The target is an mRNA interferase: MNEIFVRGNIYLANLNPSRGAEVGKVRPVLVIQSNKLNEINYSTVNILPLTTALMNDEFLRLRVVKRNKLSHDSDVLCTQFRALDIGKFTSSAIATLNADEMQQIEQKIEWILGFND

The starting binder is an antibody Fv: VH: EVQLVESGGGLVQPGGSLRLSCAASGFTLGDYDMNWVRQAPGKGLEWVGEIEVEGDIITTHYAESVKGRFTISRDDSKNSLYLQMNSLKTEDTAVYYCARLVGIKTSGGHIYYYFDPWGQGTTVTVSS VL: DIVMTQTPLSLSVTPGQPASISCKSSQSVLEFGEFDTLNWVLQKPGQSPQRLIYEVSNRASGVPDRFSGSGSGTDFTLKISRVEAEDVGVYYCMQIGYHSTFGQGTKLEIK

Backbone model:
Amino acid sequence: MNEIFVRGNIYLANLNPSRGAEVGKVRPVLVIQSNKLNEINYSTVNILPLTTALMNDEFLRLRVVKRNKLSHDSDVLCTQFRALDIGKFTSSAIATLNADEMQQIEQKIEWILGFND
Amino acid sequence: EVQLVESGGGLVQPGGSLRLSCAASGFTLGDYDMNWVRQAPGKGLEWVGEIEVEGDIITTHYAESVKGRFTISRDDSKNSLYLQMNSLKTEDTAVYYCARLVGIKTSGGHIYYYFDPWGQGTTVTVSS
Amino acid sequence: DIVMTQTPLSLSVTPGQPASISCKSSQSVLEFGEFDTLNWVLQKPGQSPQRLIYEVSNRASGVPDRFSGSGSGTDFTLKISRVEAEDVGVYYCMQIGYHSTFGQGTKLEIK
């Protein structure tokens, strides 16, 4: 996959270890890292996973209604940062968060990581 | 040699409960979506439900016919899947299979999904 | 839930002759706008189900090339170019999703 990752885009990725060619089901993930890292093709990409197990949680989640190729309403799990090897990504961008959504994600991350403590 | 082996089937009266087990070998069960599928005598295959992981969230989905009565769980330390069946009805009489949803990554990077392996099944009979 | 409807429900075929099974879904089986989740599963007499065809047209490992799958949208077909005695069993189409669903099954017998 010759993809340049973009902060704020959602991609499909395999979040579980593979067994040879056998893989688990791919999941939507939001790329959260700086585009400066994306521009140098760093070997890992920092992401937040999405879940379709929806729960109203104004502090730890952001609701993303279905759009583009994201087939289901989902929550971004803001507590579940993960660095993924670029080889775990399996698609081009399937959806994009707008600036307001990204600002909300950023505020939740700051609170979760205690940046204002 | 990936393998699934169901156990725990038996004869139970209507309204009763039964717990099925599915032991996995040759792969880590928690890395995949796992499914229960049943087959009533002389009938076709019917999906019962699944358990999957989305981020750190374990999610279950059930066929409407069993929702509220059946619960899927897993025990990663035992590499095993379970189906707790409560308030059993005669129409729950079936052979119960567990099956793994697996993706196969091709050389072009595309991933194809199917159920593999299937267990050999365990029989549940619900009758008075 | 997506309803999968197979026709015919039963086939009786002279060995060496072709067989064709239709599967219609009540709605598109595409996931993320591009993955057809349409699979074919074979259950031979007295055995557990086994994989046959995945993503409409791809044969699982070990499946003879006389089996072929085709279709798009909501209409799918499984064909066996020359039926052999070992092909006896029940063929199911299925879609994989939040709620996976099976067709009713097509029983293939030899005349």

The site includes a target loop from Leu15 to Val26, the adjoining Arg27, a hydrophobic patch of Leu12, Pro28 and Ile94, and loops bearing Thr52, Ser71 and His72. Numbering runs sequentially along each chain, and residues without a heavy-chain or light-chain label belong to the target. All structures here are modelled, and the effects on binding are predicted from them, not measured. Each variant is compared with the baseline, the best design so far.

What happens with heavy-chain Y32H + I104Y + light-chain Y98W? The original residues touch Val23 and Gly24, Glu22, and Thr52 and His72, respectively.

Result: The variant scores below the baseline. Histidine makes no lasting contact, tyrosine moves to Ala21, and tryptophan hydrogen-bonds to Thr52 but leaves His72. Lost packing may outweigh new salt bridges to Lys25.

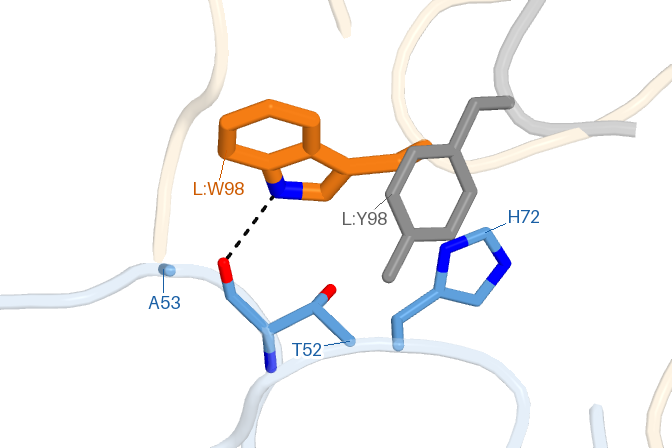
Light-chain Y98W is shown with the old side chain gray, the new one orange, and target Thr52, Ala53 and His72 blue. Only one of the repeated predictions is pictured each time, with dashes for its possible hydrogen bonds; the text counts only contacts that most of the models share.

How does heavy-chain E54A + I111V + light-chain Y98W fare? The glutamate hydrogen-bonds to Thr51 and Thr52, the isoleucine touches Val23, and the tyrosine meets Thr52 and His72.

Result: Predicted binding is about unchanged. Alanine rests against Leu15 and Arg27, valine adds Thr90, and tryptophan keeps both partners. New backbone bonds to Asn16 may offset those the glutamate made.

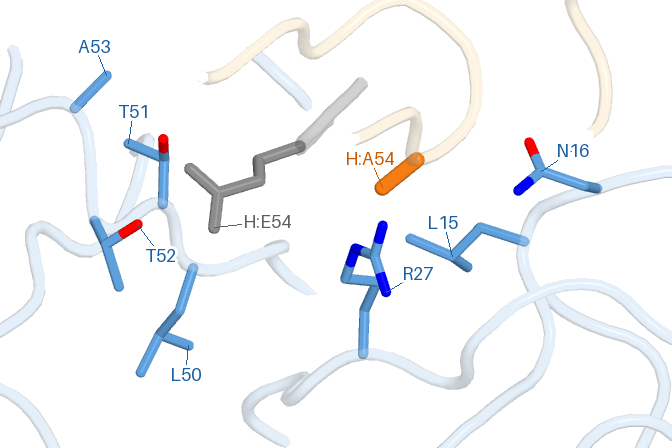
Heavy-chain E54A appears with target Leu15, Arg27, Thr51 and Thr52.

What about heavy-chain D33R + I104P + light-chain Y98F? The aspartate forms a salt bridge with Arg27, the isoleucine touches Glu22, and the tyrosine meets Thr52 and His72.

Result: The combination is computed to be unfavorable. The pose shifts and arginine finds no stable partner, although proline gains a backbone bond to Val26 and phenylalanine preserves the packing. A positive charge probably sits poorly beside Lys25 and Arg27.

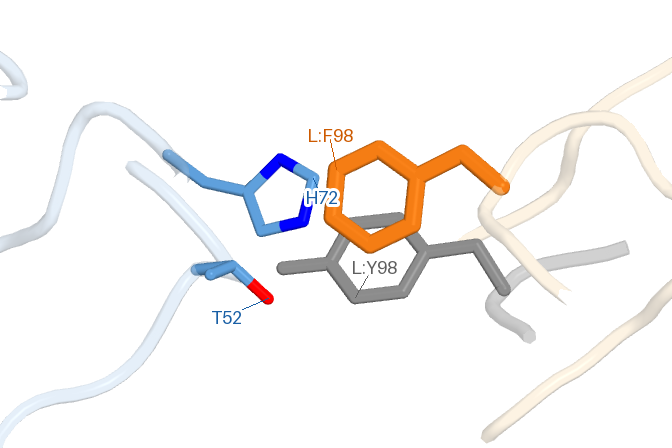
Light-chain Y98F is drawn with target Thr52 and His72.

What follows from heavy-chain I104F + light-chain F32S? The isoleucine contacts Glu22, while the original phenylalanine covers Leu12, Pro28 and Ile94.

Result: The pair is predicted to diminish binding. The new phenylalanine reaches Ala21, but serine holds on to nothing. Uncovering the hydrophobic patch is a likely cost.

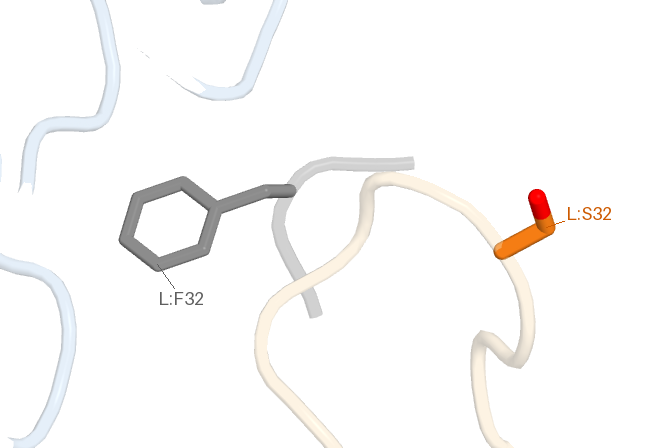
Light-chain F32S is shown with the old binder laid onto the new pose.

Where does heavy-chain D31L + I104V + K105N land? The aspartate touches Pro17 and bonds through its backbone to Asn16, the isoleucine meets Glu22, and the lysine's backbone pairs with Ala21.

Result: It scores below the baseline. Leucine keeps only Pro17, valine merely grazes the loop, and asparagine retains the backbone bond while adding Val23. Heavy-chain Tyr32 also stops packing against Val23 and Gly24, suggesting a looser fit on this loop.

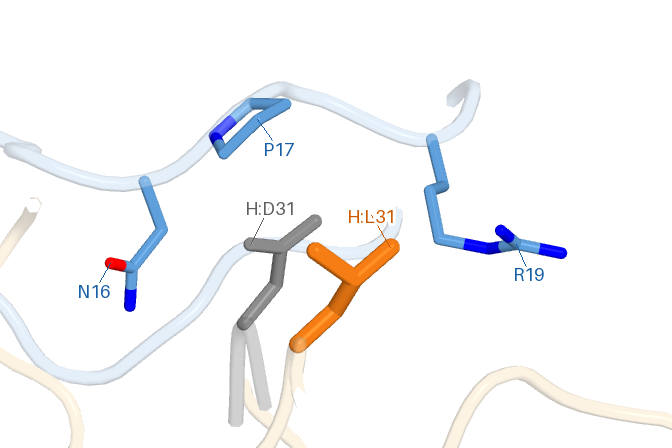
Heavy-chain D31L appears beside target Asn16, Pro17 and Arg19.

What does light-chain G97R + Y98W do? The glycine has no consistent partner, and the tyrosine lies against Thr52 and His72.

Result: The pair is predicted to boost binding and becomes the baseline. Tryptophan keeps both contacts, arginine brushes Ser71 and His72, and light-chain Glu31 now engages those two residues. The gain may come from a better seat on that loop, though neither replacement is tested alone.

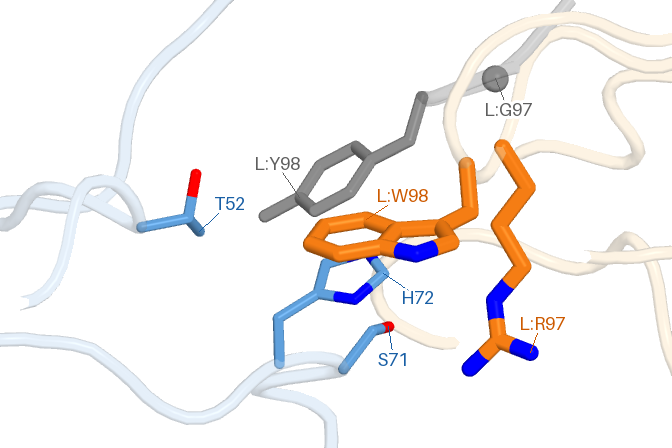
Light-chain G97R + Y98W is shown with target Thr52, Ser71 and His72.

How about light-chain E31N + E34K + R97L? The first glutamate hydrogen-bonds to Ser71 and His72, which the arginine skims, and the second lightly touches Leu12 and Ser91.

Result: This variant scores far below the baseline. No reliable pose emerges, so its contacts are unknown. Losing the glutamate's hydrogen bonds is one possible cause.

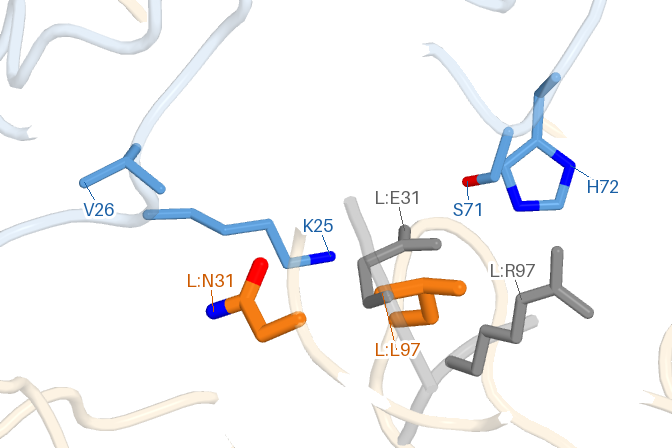
Light-chain E31N + R97L appears with target Lys25, Val26, Ser71 and His72.

What comes of the aromatic replacements heavy-chain E54W + I111Y + light-chain F35Y? The old residues contact Arg27 and Thr51, Val23 and Thr90, and Leu12 and Val26, respectively.

Result: The computed effect is roughly neutral. Tryptophan spreads over Leu15, Arg27, Val29 and Pro49, and the heavy-chain tyrosine adds Val26, but the light-chain tyrosine scarcely reaches Leu12. Gains and losses plausibly cancel, and the baseline stays.

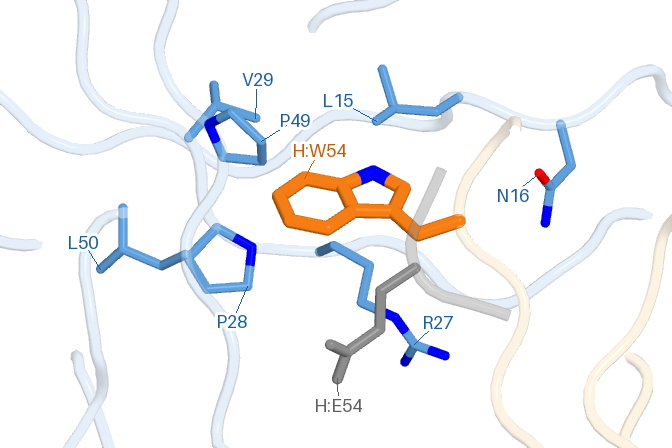
Heavy-chain E54W is drawn among target Leu15, Arg27, Val29 and Pro49.

And heavy-chain E54Q + I111M? Again the glutamate meets Arg27 and Thr51, and the isoleucine meets Val23 and Thr90.

Result: The variant scores level with the baseline and is not kept. Glutamine stays on Arg27 and bonds to the Leu50 backbone, while methionine trades Thr90 for Val26. Both positions seem tolerant.

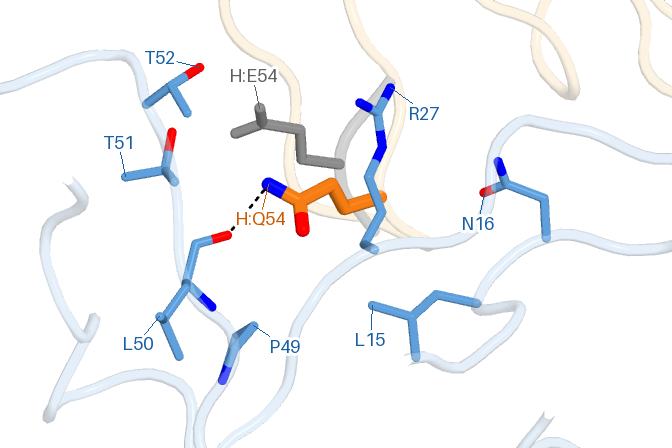
Heavy-chain E54Q appears with target Arg27, Leu50 and Thr51.

What should we expect from heavy-chain G55R + I104L + light-chain E31R? The glycine lies close to Leu15, Asn16 and Arg82, the isoleucine touches Glu22, and the glutamate bonds to Ser71 and His72.

Result: The set is computed to be strongly unfavorable, with no trustworthy pose. Arginines might crowd the site or repel its basic residues, but no contacts can confirm this.

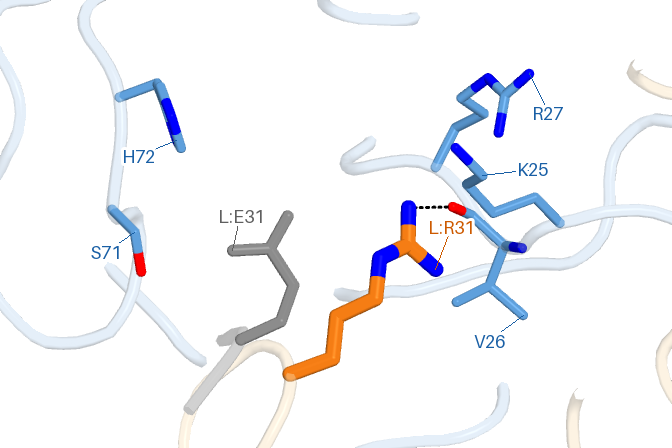
Light-chain E31R is shown with target Lys25, Arg27, Ser71 and His72.

How does heavy-chain D31E + G103K compare? Both original residues hydrogen-bond through their backbones, the aspartate to Asn16 and the glycine to Val23.

Result: It is predicted to diminish binding sharply, and the binder cannot be placed with confidence. Perhaps backbone pairing with Val23 leaves no room for a lysine side chain, though the other replacement may contribute.

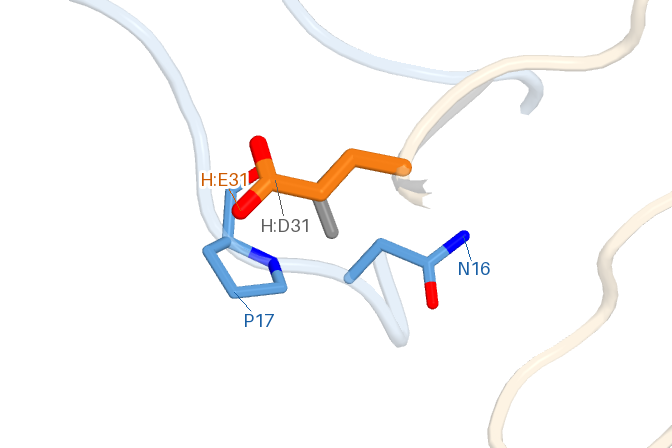
Heavy-chain D31E appears by target Asn16 and Pro17, with the variant laid onto the earlier design's pose.

What of heavy-chain F27Y + light-chain R97N? The phenylalanine only grazes Arg19, as the arginine does Ser71 and His72.

Result: Predicted binding hardly moves, so the baseline stands. Tyrosine remains peripheral. Asparagine hydrogen-bonds to His72 while light-chain Glu31 loses its bond to Ser71, possibly an even exchange.

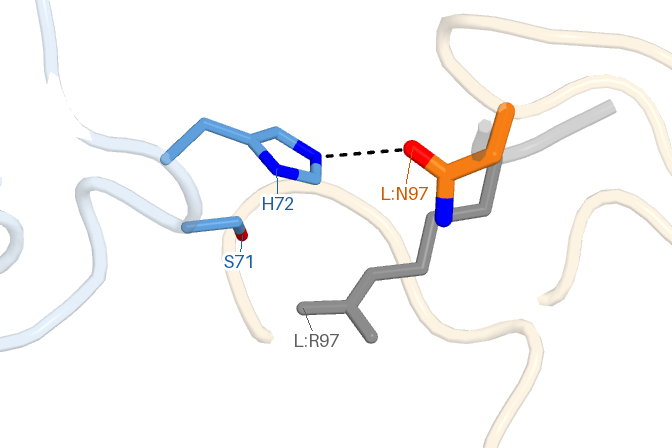
Light-chain R97N is drawn with target Ser71 and His72.

What if two charges go, in heavy-chain E54A + light-chain E34L? The first glutamate lies against Arg27 and bonds to Thr51, and the second skims Leu12 and Ser91.

Result: The pair is computed to be favorable and is carried forward. Alanine keeps Arg27, and leucine stays at the margin. Heavy-chain Gly55 gains a backbone bond with Leu15, and heavy-chain Ile57 reaches Pro49. A smaller side chain may let CDR-H2 settle closer, although the same alanine was part of a neutral variant earlier.

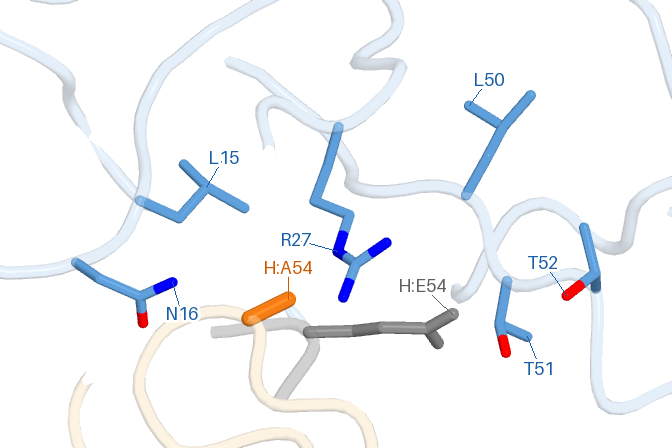
Heavy-chain E54A is shown near target Leu15, Asn16, Arg27 and Thr51.

Where does heavy-chain I111V + light-chain T37R fall? The isoleucine touches Val23 and Thr90, and the threonine has no regular target contact.

Result: It scores about even with the baseline and is set aside. Valine exchanges Thr90 for Val26, and arginine finds no partner. Packing gained elsewhere may balance contacts lost at Ala21, Glu22 and Gly24.

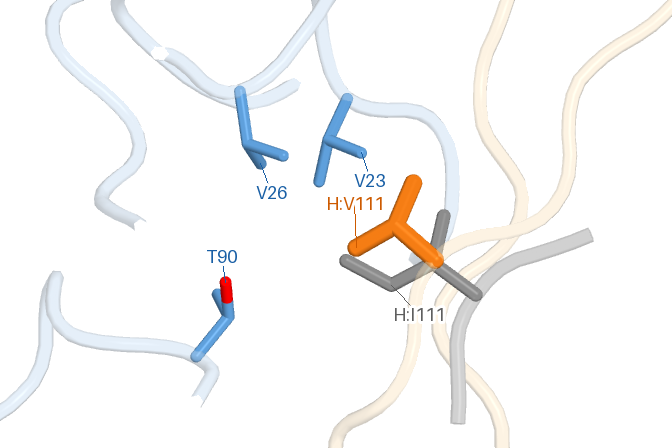
Heavy-chain I111V appears with target Val23, Val26 and Thr90.

What is the effect of heavy-chain V102F + light-chain L30K? The valine rests on Glu22, and the leucine just reaches Ser71.

Result: The variant scores far below the baseline. Both new residues keep those contacts, but heavy-chain Arg100 loses its salt bridge to Glu22, and heavy-chain Gly26 and Tyr32 release Arg19 and Val23. The added bulk or charge may disturb the surrounding fit.

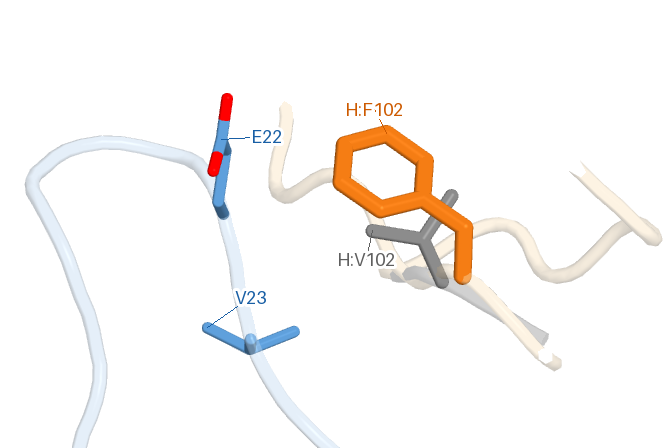
Heavy-chain V102F is drawn beside target Glu22 and Val23.

How does heavy-chain I104Y + light-chain I96T + R97E turn out? The heavy-chain isoleucine touches Glu22, both light-chain residues brush Lys25, and the arginine also skims Ser71 and His72.

Result: The set is predicted to boost binding and becomes the baseline. Glutamate packs against His72 and hydrogen-bonds to it, tyrosine moves to Ala21, and threonine remains marginal. An acid may suit the neighborhood of Lys25 and His72, but the three contributions cannot be separated.

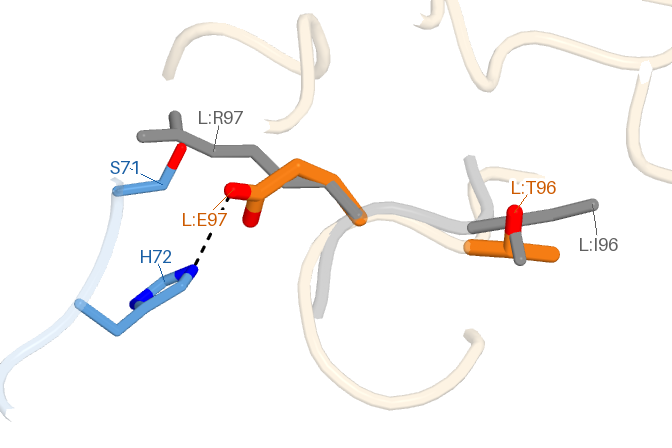
Light-chain I96T + R97E appears with target Ser71 and His72.

The best design overall carries heavy-chain E54A + I104Y and light-chain E34L + I96T + G97E + Y98W. It scores far above the start, with a confidently modelled interface.

Its sequence is: VH: EVQLVESGGGLVQPGGSLRLSCAASGFTLGDYDMNWVRQAPGKGLEWVGEIEVAGDIITTHYAESVKGRFTISRDDSKNSLYLQMNSLKTEDTAVYYCARLVGYKTSGGHIYYYFDPWGQGTTVTVSS VL: DIVMTQTPLSLSVTPGQPASISCKSSQSVLEFGLFDTLNWVLQKPGQSPQRLIYEVSNRASGVPDRFSGSGSGTDFTLKISRVEAEDVGVYYCMQTEWHSTFGQGTKLEIK

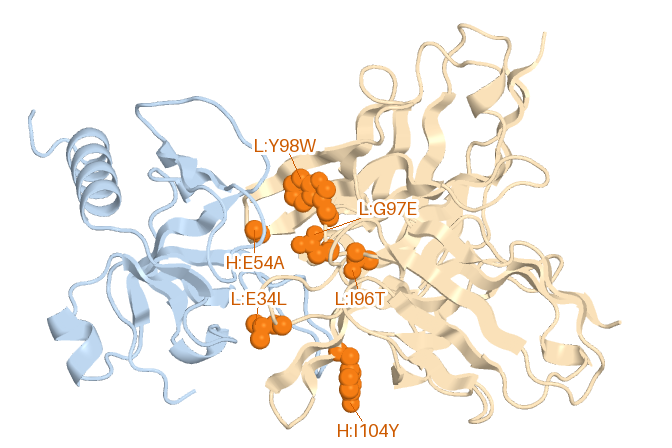
The whole final complex shows the target in pale blue, the binder in pale orange, and side chains that differ from the start as orange spheres.

What, then, does this target want? The predictions favor a close fit along Ala21 to Val26, with backbone pairing from heavy-chain Gly103 and Lys105, aromatic rings at heavy-chain Tyr32 and Tyr113, and heavy-chain Arg100 and compact Val102 against Glu22. They favor acids facing the basic residues: heavy-chain Asp33 at Arg27, heavy-chain Asp56 at Arg82, and light-chain Glu31 at Lys25. In the best model, light-chain Phe32 covers the hydrophobic patch, while polar light-chain Glu97 and aromatic Trp98 meet His72.

Heavy-chain positions 54 and 111 accept varied side chains, with alanine and isoleucine in the best design. Since replacements always come in groups, the cautions are inferences: avoid positive charge at heavy-chain 33 or light-chain 31, bulk at heavy-chain 55, 102 or 103, and a small polar residue at light-chain 32.